# Shaping a minibinder for a universal stress protein

The target is a universal stress protein from Pseudomonadota, possibly a single domain of it.

Target sequence: MYQRILLAVDGSHASYLALHQAIEVSKATGAEVEALFVADCSDVTFDMVGTDSIAYATQVVEYGRDTLAEVGKRLDAAGVKYSIKLLEKTIAPGQISATIVAEANETATDLIVLGTHGRRGLKHLVLGSVAEGVVRKTNKPVLMVRSEVEE

Starting minibinder, 66 residues: EEKFPIEEFSPDYEKVKPILKFLRKNSYFVSEEYYRYGGKETLFFAFYDRERKIEIFLRFQLDKNQ

Predicted complex (target, then binder):
């Protein structure tokens, strides 16, 4: 029984392509969609002083909020049952993929959906670092979407 | 059309089956690749959506030696 899709978004074109596929799978299966943005602000640290580090962390969080607002608007317009979630920290510094997998486990996610910017071709499929990390860390099904194959 | 061997290798096959049916109905099937590495088995399915010009990959990893 399909109940839950976890869609990981970063605001890139590929993540909006992945959003479209998550919507279509949701319509086909009845699953609800959680849209997740992971803001890894934990690396904003001691090399930045004062307002610059605060401004950067604020900018990352605001970008995530804006991304989730647009994603939510599209999910709502499509009539998909959904929730949005912003995580302001990773499990550990630089561990966006582990954070995505942990959220999938906590919510009993049936399918993880994300965009990737990996190299073309199945023989030499090279995933982006987040996608690669996710597929290494979970046995749950992972649906990955990227722009373009030449016609 | 080639059969997918996923029902032999996955305890979550029932969850993947409708997704595969959806992808086959709505996308062009490109390939299926099967890898075994370190006792883990991985299936990659590749699809192409001609209308949107996107590649779609479904990766499913088996934790069992089957």
């Amino acid at each position: 029984m399909y109940q839950r899709i976890l869609l990981a978004v970063d605001g890139s074109h590929a993540s909006y392509l992945a959003l479209h596929q998550a919507i279509e799978v949701s319509k086909a299966t009845g699953a609800e969609v959680e849209a997740l943005f992971v803001a890894d602000c934990s690396d904003v640290t001691f090399d930045m002083v004062g307002t610059d580090s605060i401004a950067y962390a604020t900018q990352v969080v605001e970008y995530g909020r804006d991304t989730l607002a647009e994603v939510g608007k599209r999910l709502d317009a499509a009539g998909v049952k959904y929730s949005i979630k912003l995580l302001e920290k990773t499990i550990a510094p630089g561990q966006i993929s582990a954070t995505i997998v942990a959220e999938a486990n906590e919510t009993a996610t049936d399918l993880i959906v994300l965009g990737t910017h990996g190299r073309r071709g199945l023989k030499h499929l090279v995933l982006g670092s987040v996608a690669e990390g996710v597929v290494r860390k979970t046995n749950k099904p992972v649906l990955m979407v990227r722009s373009e194959v030449e016609e | 059309e080639e059969k997918f061997p996923i029902e032999e290798f996955s305890p979550d096959y029932e969850k993947v089956k409708p997704i595969l049916k959806f992808l086959r109905k709505n996308s062009y099937f490109v390939s299926e690749e099967y890898y075994r590495y370190g006792g883990k088995e991985t299936l990659f399915f590749a699809f192409y959506d001609r209308e949107r010009k996107i590649e779609i990959f479904l990766r499913f990893q088996l934790d069992k030696n089957q």

The structures and effects described here are all model predictions, and none has been checked by experiment.

The binder's fourth strand lies along a target strand, with backbone hydrogen bonds from binder R59, F57, E55 and K53 to target V142, M144, R146 and E148. Binder F44 and F57 cover the target's L125 and M144. The binder's first helix rests nearby, placing I19 on target L111 and F22 against the target helix bearing E24, V25 and A28. Each round mutates the running best, which at first is this starting design.

## The paired strand and its neighbours

True or false: L23I+L58M+Q61H is predicted to boost the binder's affinity for the target. False; predicted affinity goes down, and the starting design stays. Binder M58 rests on target L143 as leucine did, H61 still meets target N139, and I23 remains marginal. Elsewhere, binder K40 gains a hydrogen bond to target N139, while binder K15 loses its salt bridge to target D110. Flexible methionine may fit less snugly than leucine, but no single mutation can be blamed.

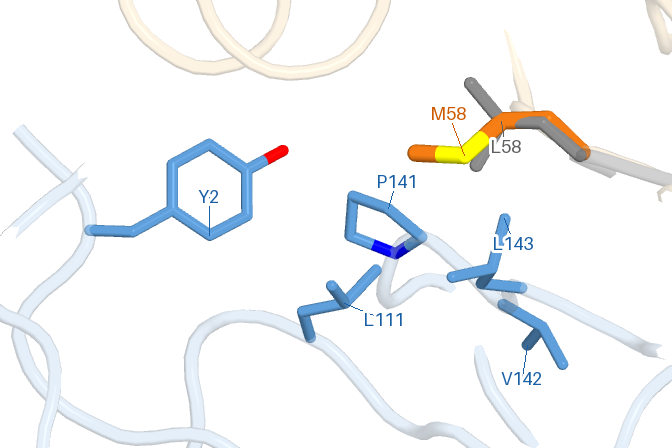
L58M near target L111, P141 and L143, with the old side chain gray, the new one orange and target residues blue. In every panel, a dashed line is a polar contact in that particular model; a bond that most other predictions lack is treated as absent in the text.

Is the predicted effect of K15R+A46G+I54V on affinity positive, negative, or null? Roughly null, so nothing carries forward. Binder R15 only grazes target Y2, giving up lysine's hydrogen bond there and its salt bridge to target D110. Glycine at 46 leaves target L122, and the shorter V54 keeps target L17 and V145 but loses Q21. These contacts seem to contribute little.

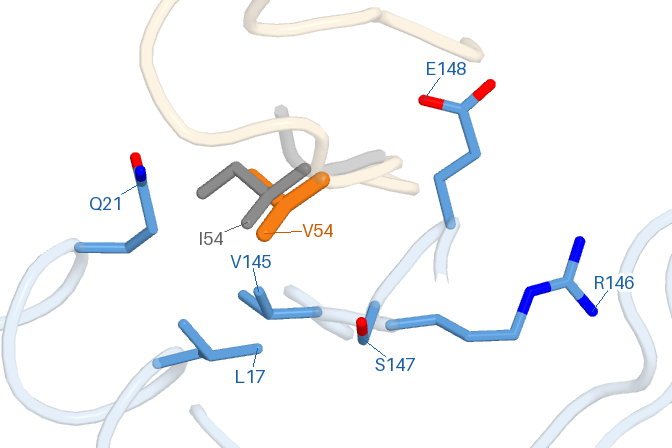
I54V beside target L17, Q21 and V145.

Is the V16F+R59F+Q61E variant expected to bind less well than the running best? No, about as well, and it is set aside. Binder F16 and E61 keep their target partners, P141 and N139. F59 cannot make arginine's side-chain hydrogen bond to the target's V135 backbone, but its ring lies on V135 and M144. Binder K40 now bonds to the backbone of target V135 and T138, which may compensate.

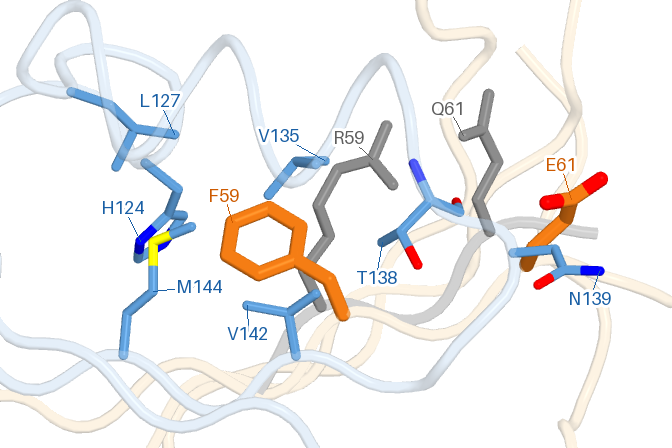
R59F and Q61E near target V135, N139 and M144.

Is the I19V+F57P+D63P version predicted to be a better binder than the running best? No, it is predicted to be far poorer and is discarded. The model cannot place it on the target with confidence, so its contacts are unknown. F57P is the likeliest culprit: binder F57 paired with target M144 through its backbone, and proline has no amide hydrogen to donate. The other mutations may also contribute.

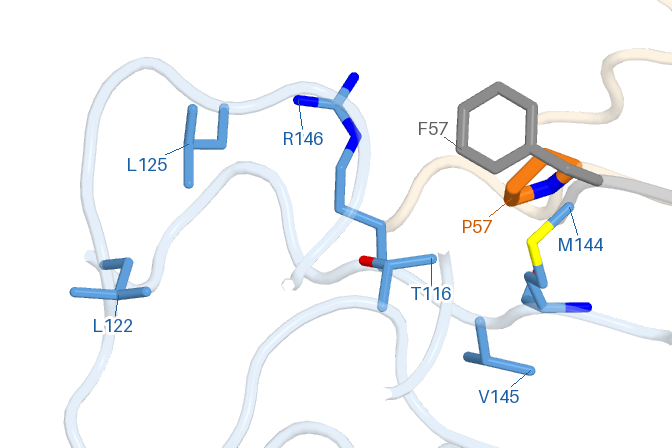
F57P with target L122, L125 and M144.

True or false: E55A+D63G should raise predicted affinity. False; it stays about level, and the running best is unchanged. Binder A55 loses the salt bridge to target R146 but keeps the backbone bond and still touches R146, now along with E148. G63 gives up only a faint contact with target N139. Water competes for surface charges, which may explain why the salt bridge is dispensable.

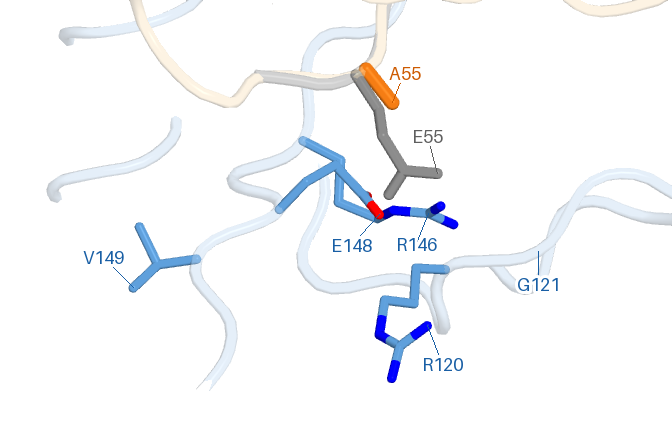
E55A beside target R146 and E148.

## The first helix and the face of the sheet

Would K15I+P18Q+F57I have a positive, negative, or null effect on computed affinity? Positive, and this becomes the running best. Binder K15 and P18 both leaned on target Y2; now I15 lies against target Q3 and D110, without a salt bridge, and Q18 reaches T29. I57 keeps the pairing with target M144 and contact with L122 but leaves L125 and R146. Binder F44 gains target L122, and binder Y48 and E55 gain R120. Isoleucine suits a strand and glutamine suits a helix better than proline does, so either could help, though neither is tested alone.

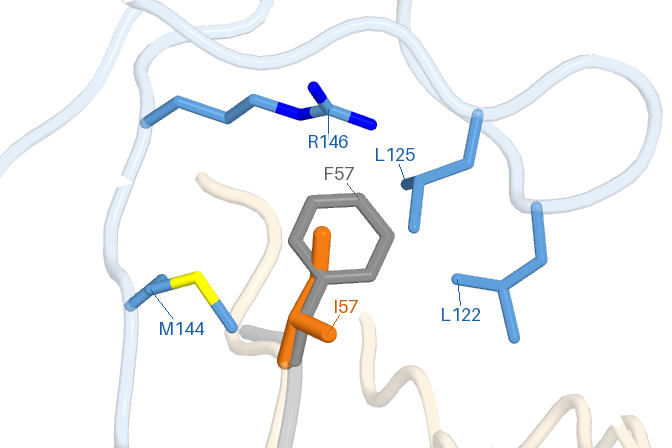
F57I among target L122, L125, M144 and R146.

Does the L43V+D63I variant bind less well than the running best in the model? No, its predicted binding is better, and both mutations carry forward. Neither position holds a steady contact with the target before or after. Binder I15 gains target T29, while binder F44 and A46 lose L122 and Y48 loses R120. The contacts do not explain the gain. Both new residues branch at the beta carbon, which favors strands and might steady the binder's sheet.

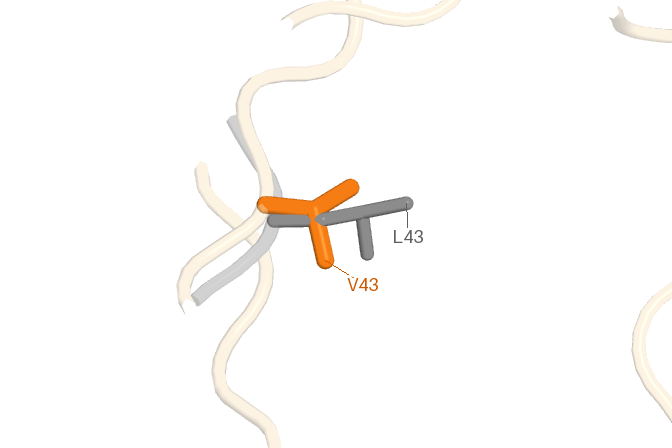
L43V, with no target residue close enough to be drawn.

Is I19V+F44W+I56V expected to make a better binder? No, it is predicted to be on par and is not kept. Binder V19 retains target V25 but loses L111, and V56 keeps isoleucine's contacts with target Q21 and L143. The larger W44 stays on target M144 and trades L125 for L127 and V135. This greasy patch appears to accept either aromatic ring.

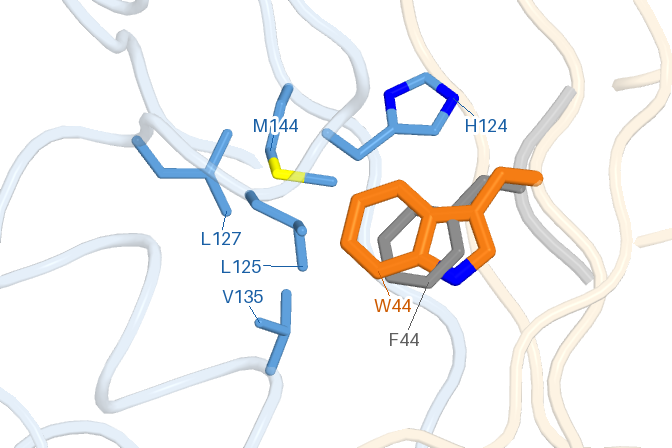
F44W near target L125, L127, V135 and M144.

True or false: D12L+Y13D+F44V would strengthen predicted binding. False; it weakens, and the variant is dropped. Binder D12 hardly reached target N139, but Y13 lay across target D110, K140 and P141, and F44 covered L125 and M144. None of the replacements holds a steady contact. Valine is probably too short for the hydrophobic patch, and aspartate at 13 may be repelled by target D110; these costs cannot be separated.

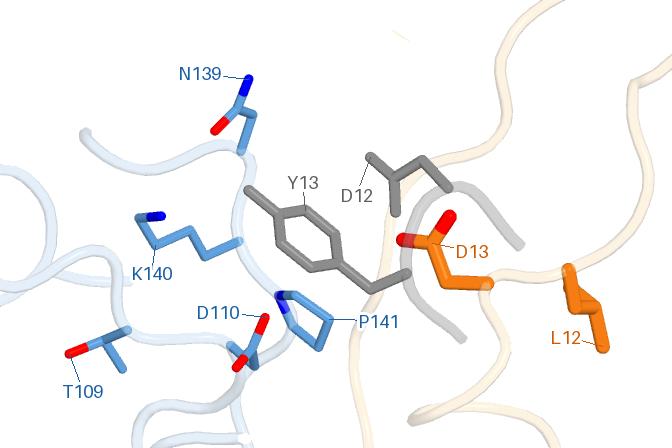
Y13D and D12L near target D110, N139, K140 and P141.

## The loops and the ends of the strand

In the predictions, is the effect of E14K+R59Y on affinity positive, negative, or null? About null, so the running best stands. Binder position 14 only brushes target Q3 with either charge. In the running best, binder R59 donates hydrogen bonds to the backbone of target V135, T138 and K140. Y59 keeps the V135 bond and the contacts with V135 and V142, while binder Q61 picks up T138. An aromatic ring again seems a workable substitute.

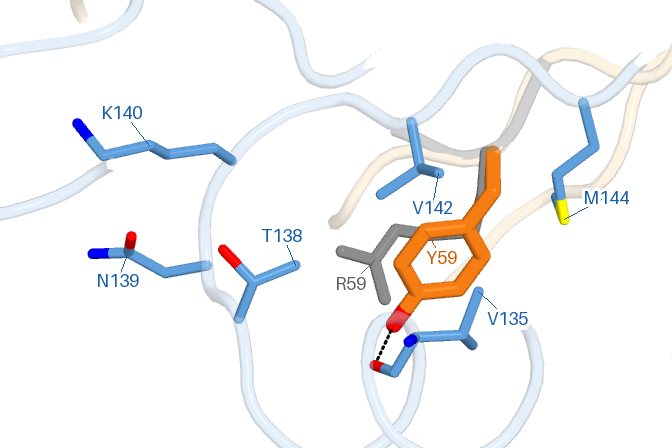
R59Y beside target V135, T138, K140 and V142.

Is D12K+E33Y+I54L predicted to bind less well than the running best? No, about equally well, and it goes no further. Binder K12 has no steady partner, and Y33 skims target K123 as glutamate did. L54 keeps target L17 but loses Q21 and R146. Binder Y13 also slips off target D110 and K140, and binder Q61 off N139, suggesting that these peripheral contacts are expendable.

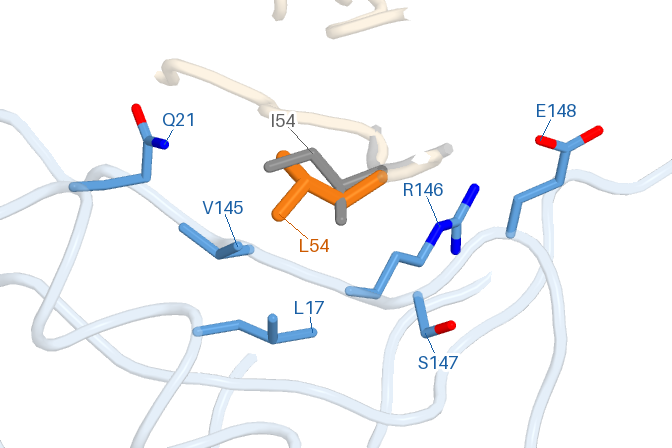
I54L near target L17, Q21 and R146.

Does the model make I19F+K40D+R59M a better binder than the running best? No, it predicts a far poorer one, which is discarded. Binder F19 keeps target V25 and trades L111 for L143, and D40 loses a faint touch on N139. M59 stays on target V135 and V142 but makes no side-chain hydrogen bonds. F59 lacked them too without harm, although K40 then stepped in; here that lysine is gone as well. A bulky ring at 19 could also disturb the helix's fit.

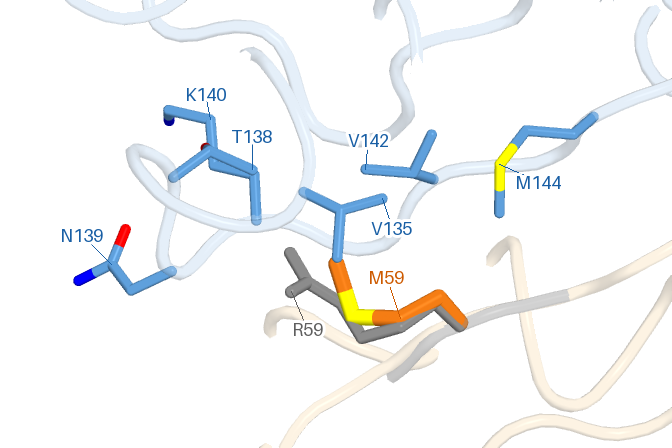
R59M beside target V135, T138, K140 and V142.

True or false: R52K+I54L is expected to increase affinity. False; predicted affinity stays about level, and neither mutation is kept. Binder K52 reproduces arginine's hydrogen bond and contact with target H20. L54 again holds target L17, this time with V145 and S147 in place of Q21 and R146. Both swaps preserve the side chain's character, which seems to be enough here.

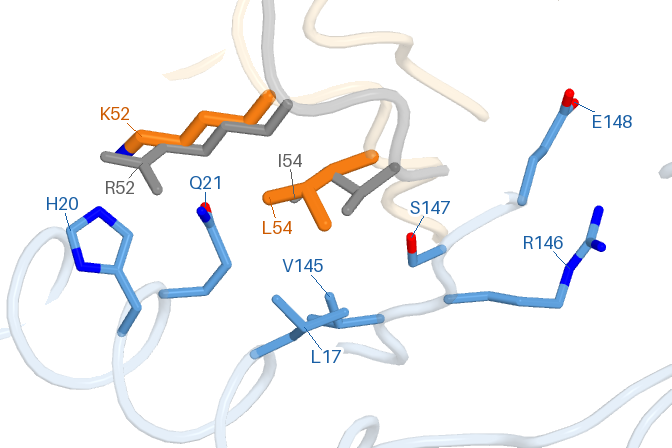
I54L and R52K near target L17, H20, V145 and S147.

Is the modelled effect of Y13S+E14D+E33K on affinity positive, negative, or null? Close to null, leaving the running best in place. Binder S13 gives up tyrosine's contacts apart from a trace of target P141, and D14 stays marginal. K33 reaches target L122 and bonds to the K123 backbone, while binder F44 and A46 regain L122. Either these gains offset the loss, or Y13 matters little, which would point toward F44V or the aspartate's charge in the earlier D12L+Y13D+F44V decline.

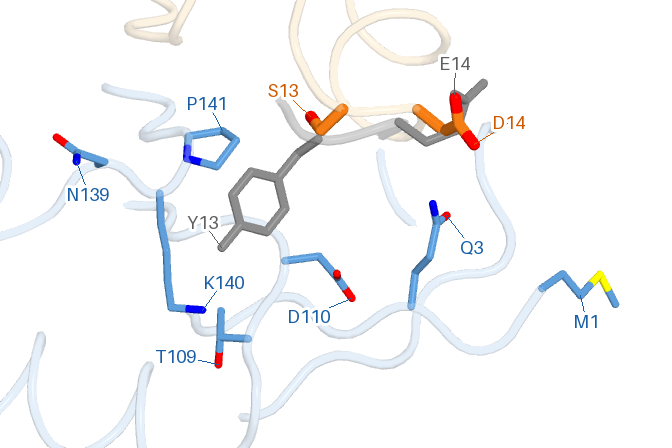
Y13S and E14D near target Q3, D110, K140 and P141.

## Between the helices and along the sheet

Is the I19V+L23Y+T42F variant expected to bind less well than the running best? No, it is predicted to bind better and becomes the running best. Binder L23 scarcely reached target L143, whereas Y23 lies against Q21, V25 and L143 and hydrogen-bonds to Q21. F42 meets target N139, where threonine had no steady contact, and V19 loosens its hold on target V25 and L111. Tyrosine's ring and hydroxyl suit this partly greasy, partly polar site, and the smaller valine may make room for it, but the credit belongs to the set.

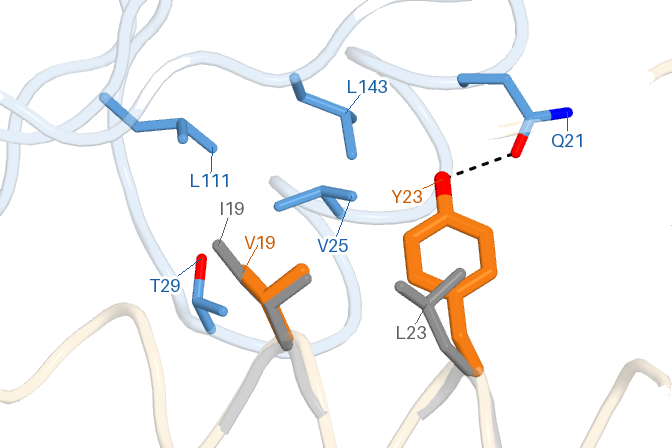
L23Y and I19V near target Q21, V25, L111 and L143.

Is the Y23R+A46G+R59Q version a better binder, going by the predictions? No, its predicted binding is far poorer, and it is dropped. Binder R23 keeps the bond to target Q21 and adds a salt bridge to E24, but loses the ring's packing on Q21, V25 and L143. Q59 keeps the strand pairing but loses arginine's side-chain bonds to the target's V135, T138 and K140 backbone. A46G appeared earlier in a neutral round, so positions 23 and 59 are the likelier causes.

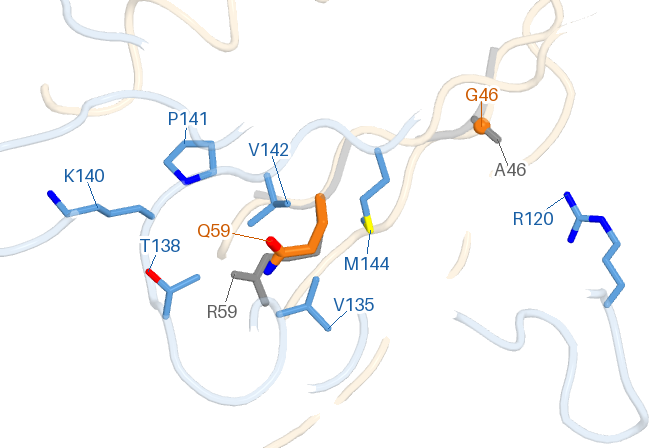
R59Q and A46G with target R120, V135, T138 and K140.

True or false: Q18E+I57S would boost computed affinity. False; it stays roughly level, and the running best remains. Binder E18 still touches target T29 but loses the hydrogen bond to Q3. S57 leaves target L125 yet keeps both its contact and its backbone pairing with M144. Set beside the proline variant, this suggests that the backbone at 57 matters more than side-chain size.

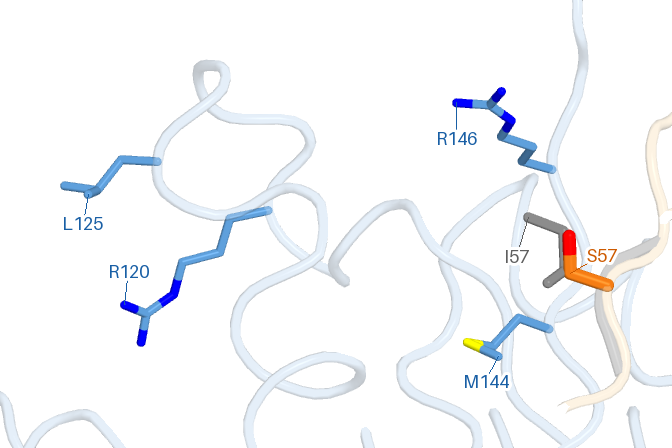
I57S near target L125 and M144.

Is the expected effect of I15S+F22M+I56L on affinity positive, negative, or null? Negative, so these mutations are not kept. Binder I15 nestled among target Q3, T29, D110 and L111, while the small, polar S15 only grazes Q3 and D110. M22 keeps target E24 and A28 and adds V25, which binder Y23 loses. L56 shifts from target L143 to Q21 and V145. Lost packing at 15 is a plausible cause, though the other changes may share the blame.

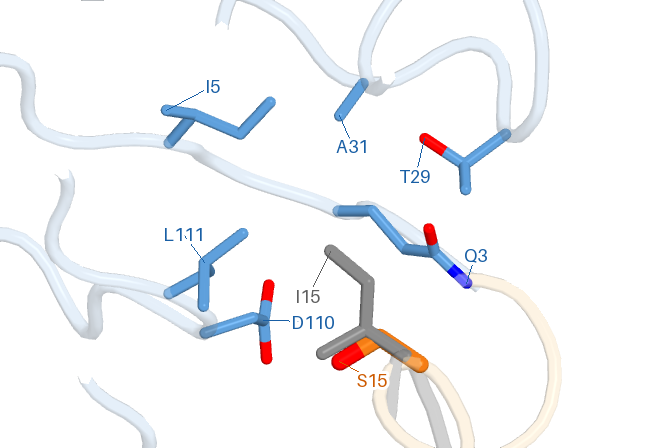
I15S among target Q3, T29, D110 and L111.

## What the target wants from a binder

The best design overall carries K15I+P18Q+I19V+L23Y+T42F+L43V+F57I+D63I. It is predicted to bind far better than the starting design, and its interface is modelled with confidence.

Final sequence: EEKFPIEEFSPDYEIVKQVLKFYRKNSYFVSEEYYRYGGKEFVFFAFYDRERKIEIILRFQLIKNQ

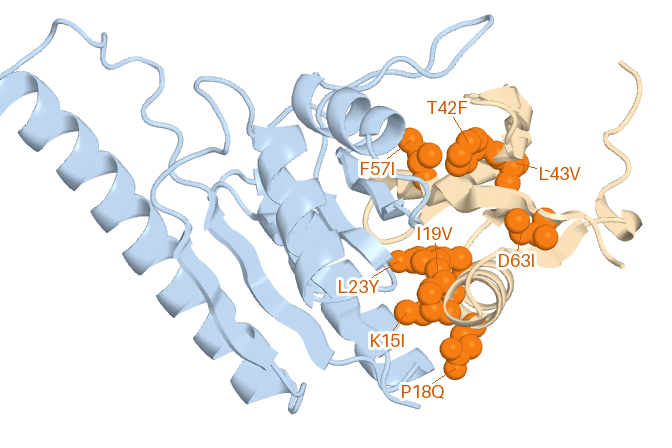
The whole final complex, with the target pale blue, the binder pale orange and side chains that differ from the start as orange spheres.

The predictions favor an unbroken strand, binder positions 53 to 59, paired with target V142 to E148. Side chains along it have some freedom: valine, leucine or isoleucine serves at 54, alanine can replace E55, and even serine is tolerated at 57. Proline there is best avoided.

Around that strand, they favor hydrophobic cover. This means an aromatic residue at binder 44 over target M144 and its neighbouring leucines, isoleucine at 15 near target T29 and L111, and tyrosine at 23 against target Q21, V25 and L143, with valine at 19 beside it. F22 on the target helix, F42 on target N139, and I56 and L58 on target L143 complete the packing. At binder 59, arginine reaches the backbone of target V135, T138 and K140, and phenylalanine or tyrosine is tolerated.

Methionine or glutamine at 59, phenylalanine at 19, arginine at 23, valine at 44 and serine at 15 all appear in designs with weaker predicted binding. Each came with other mutations, so these are cautions only. Overall, the predictions favor backbone pairing and close packing over surface salt bridges.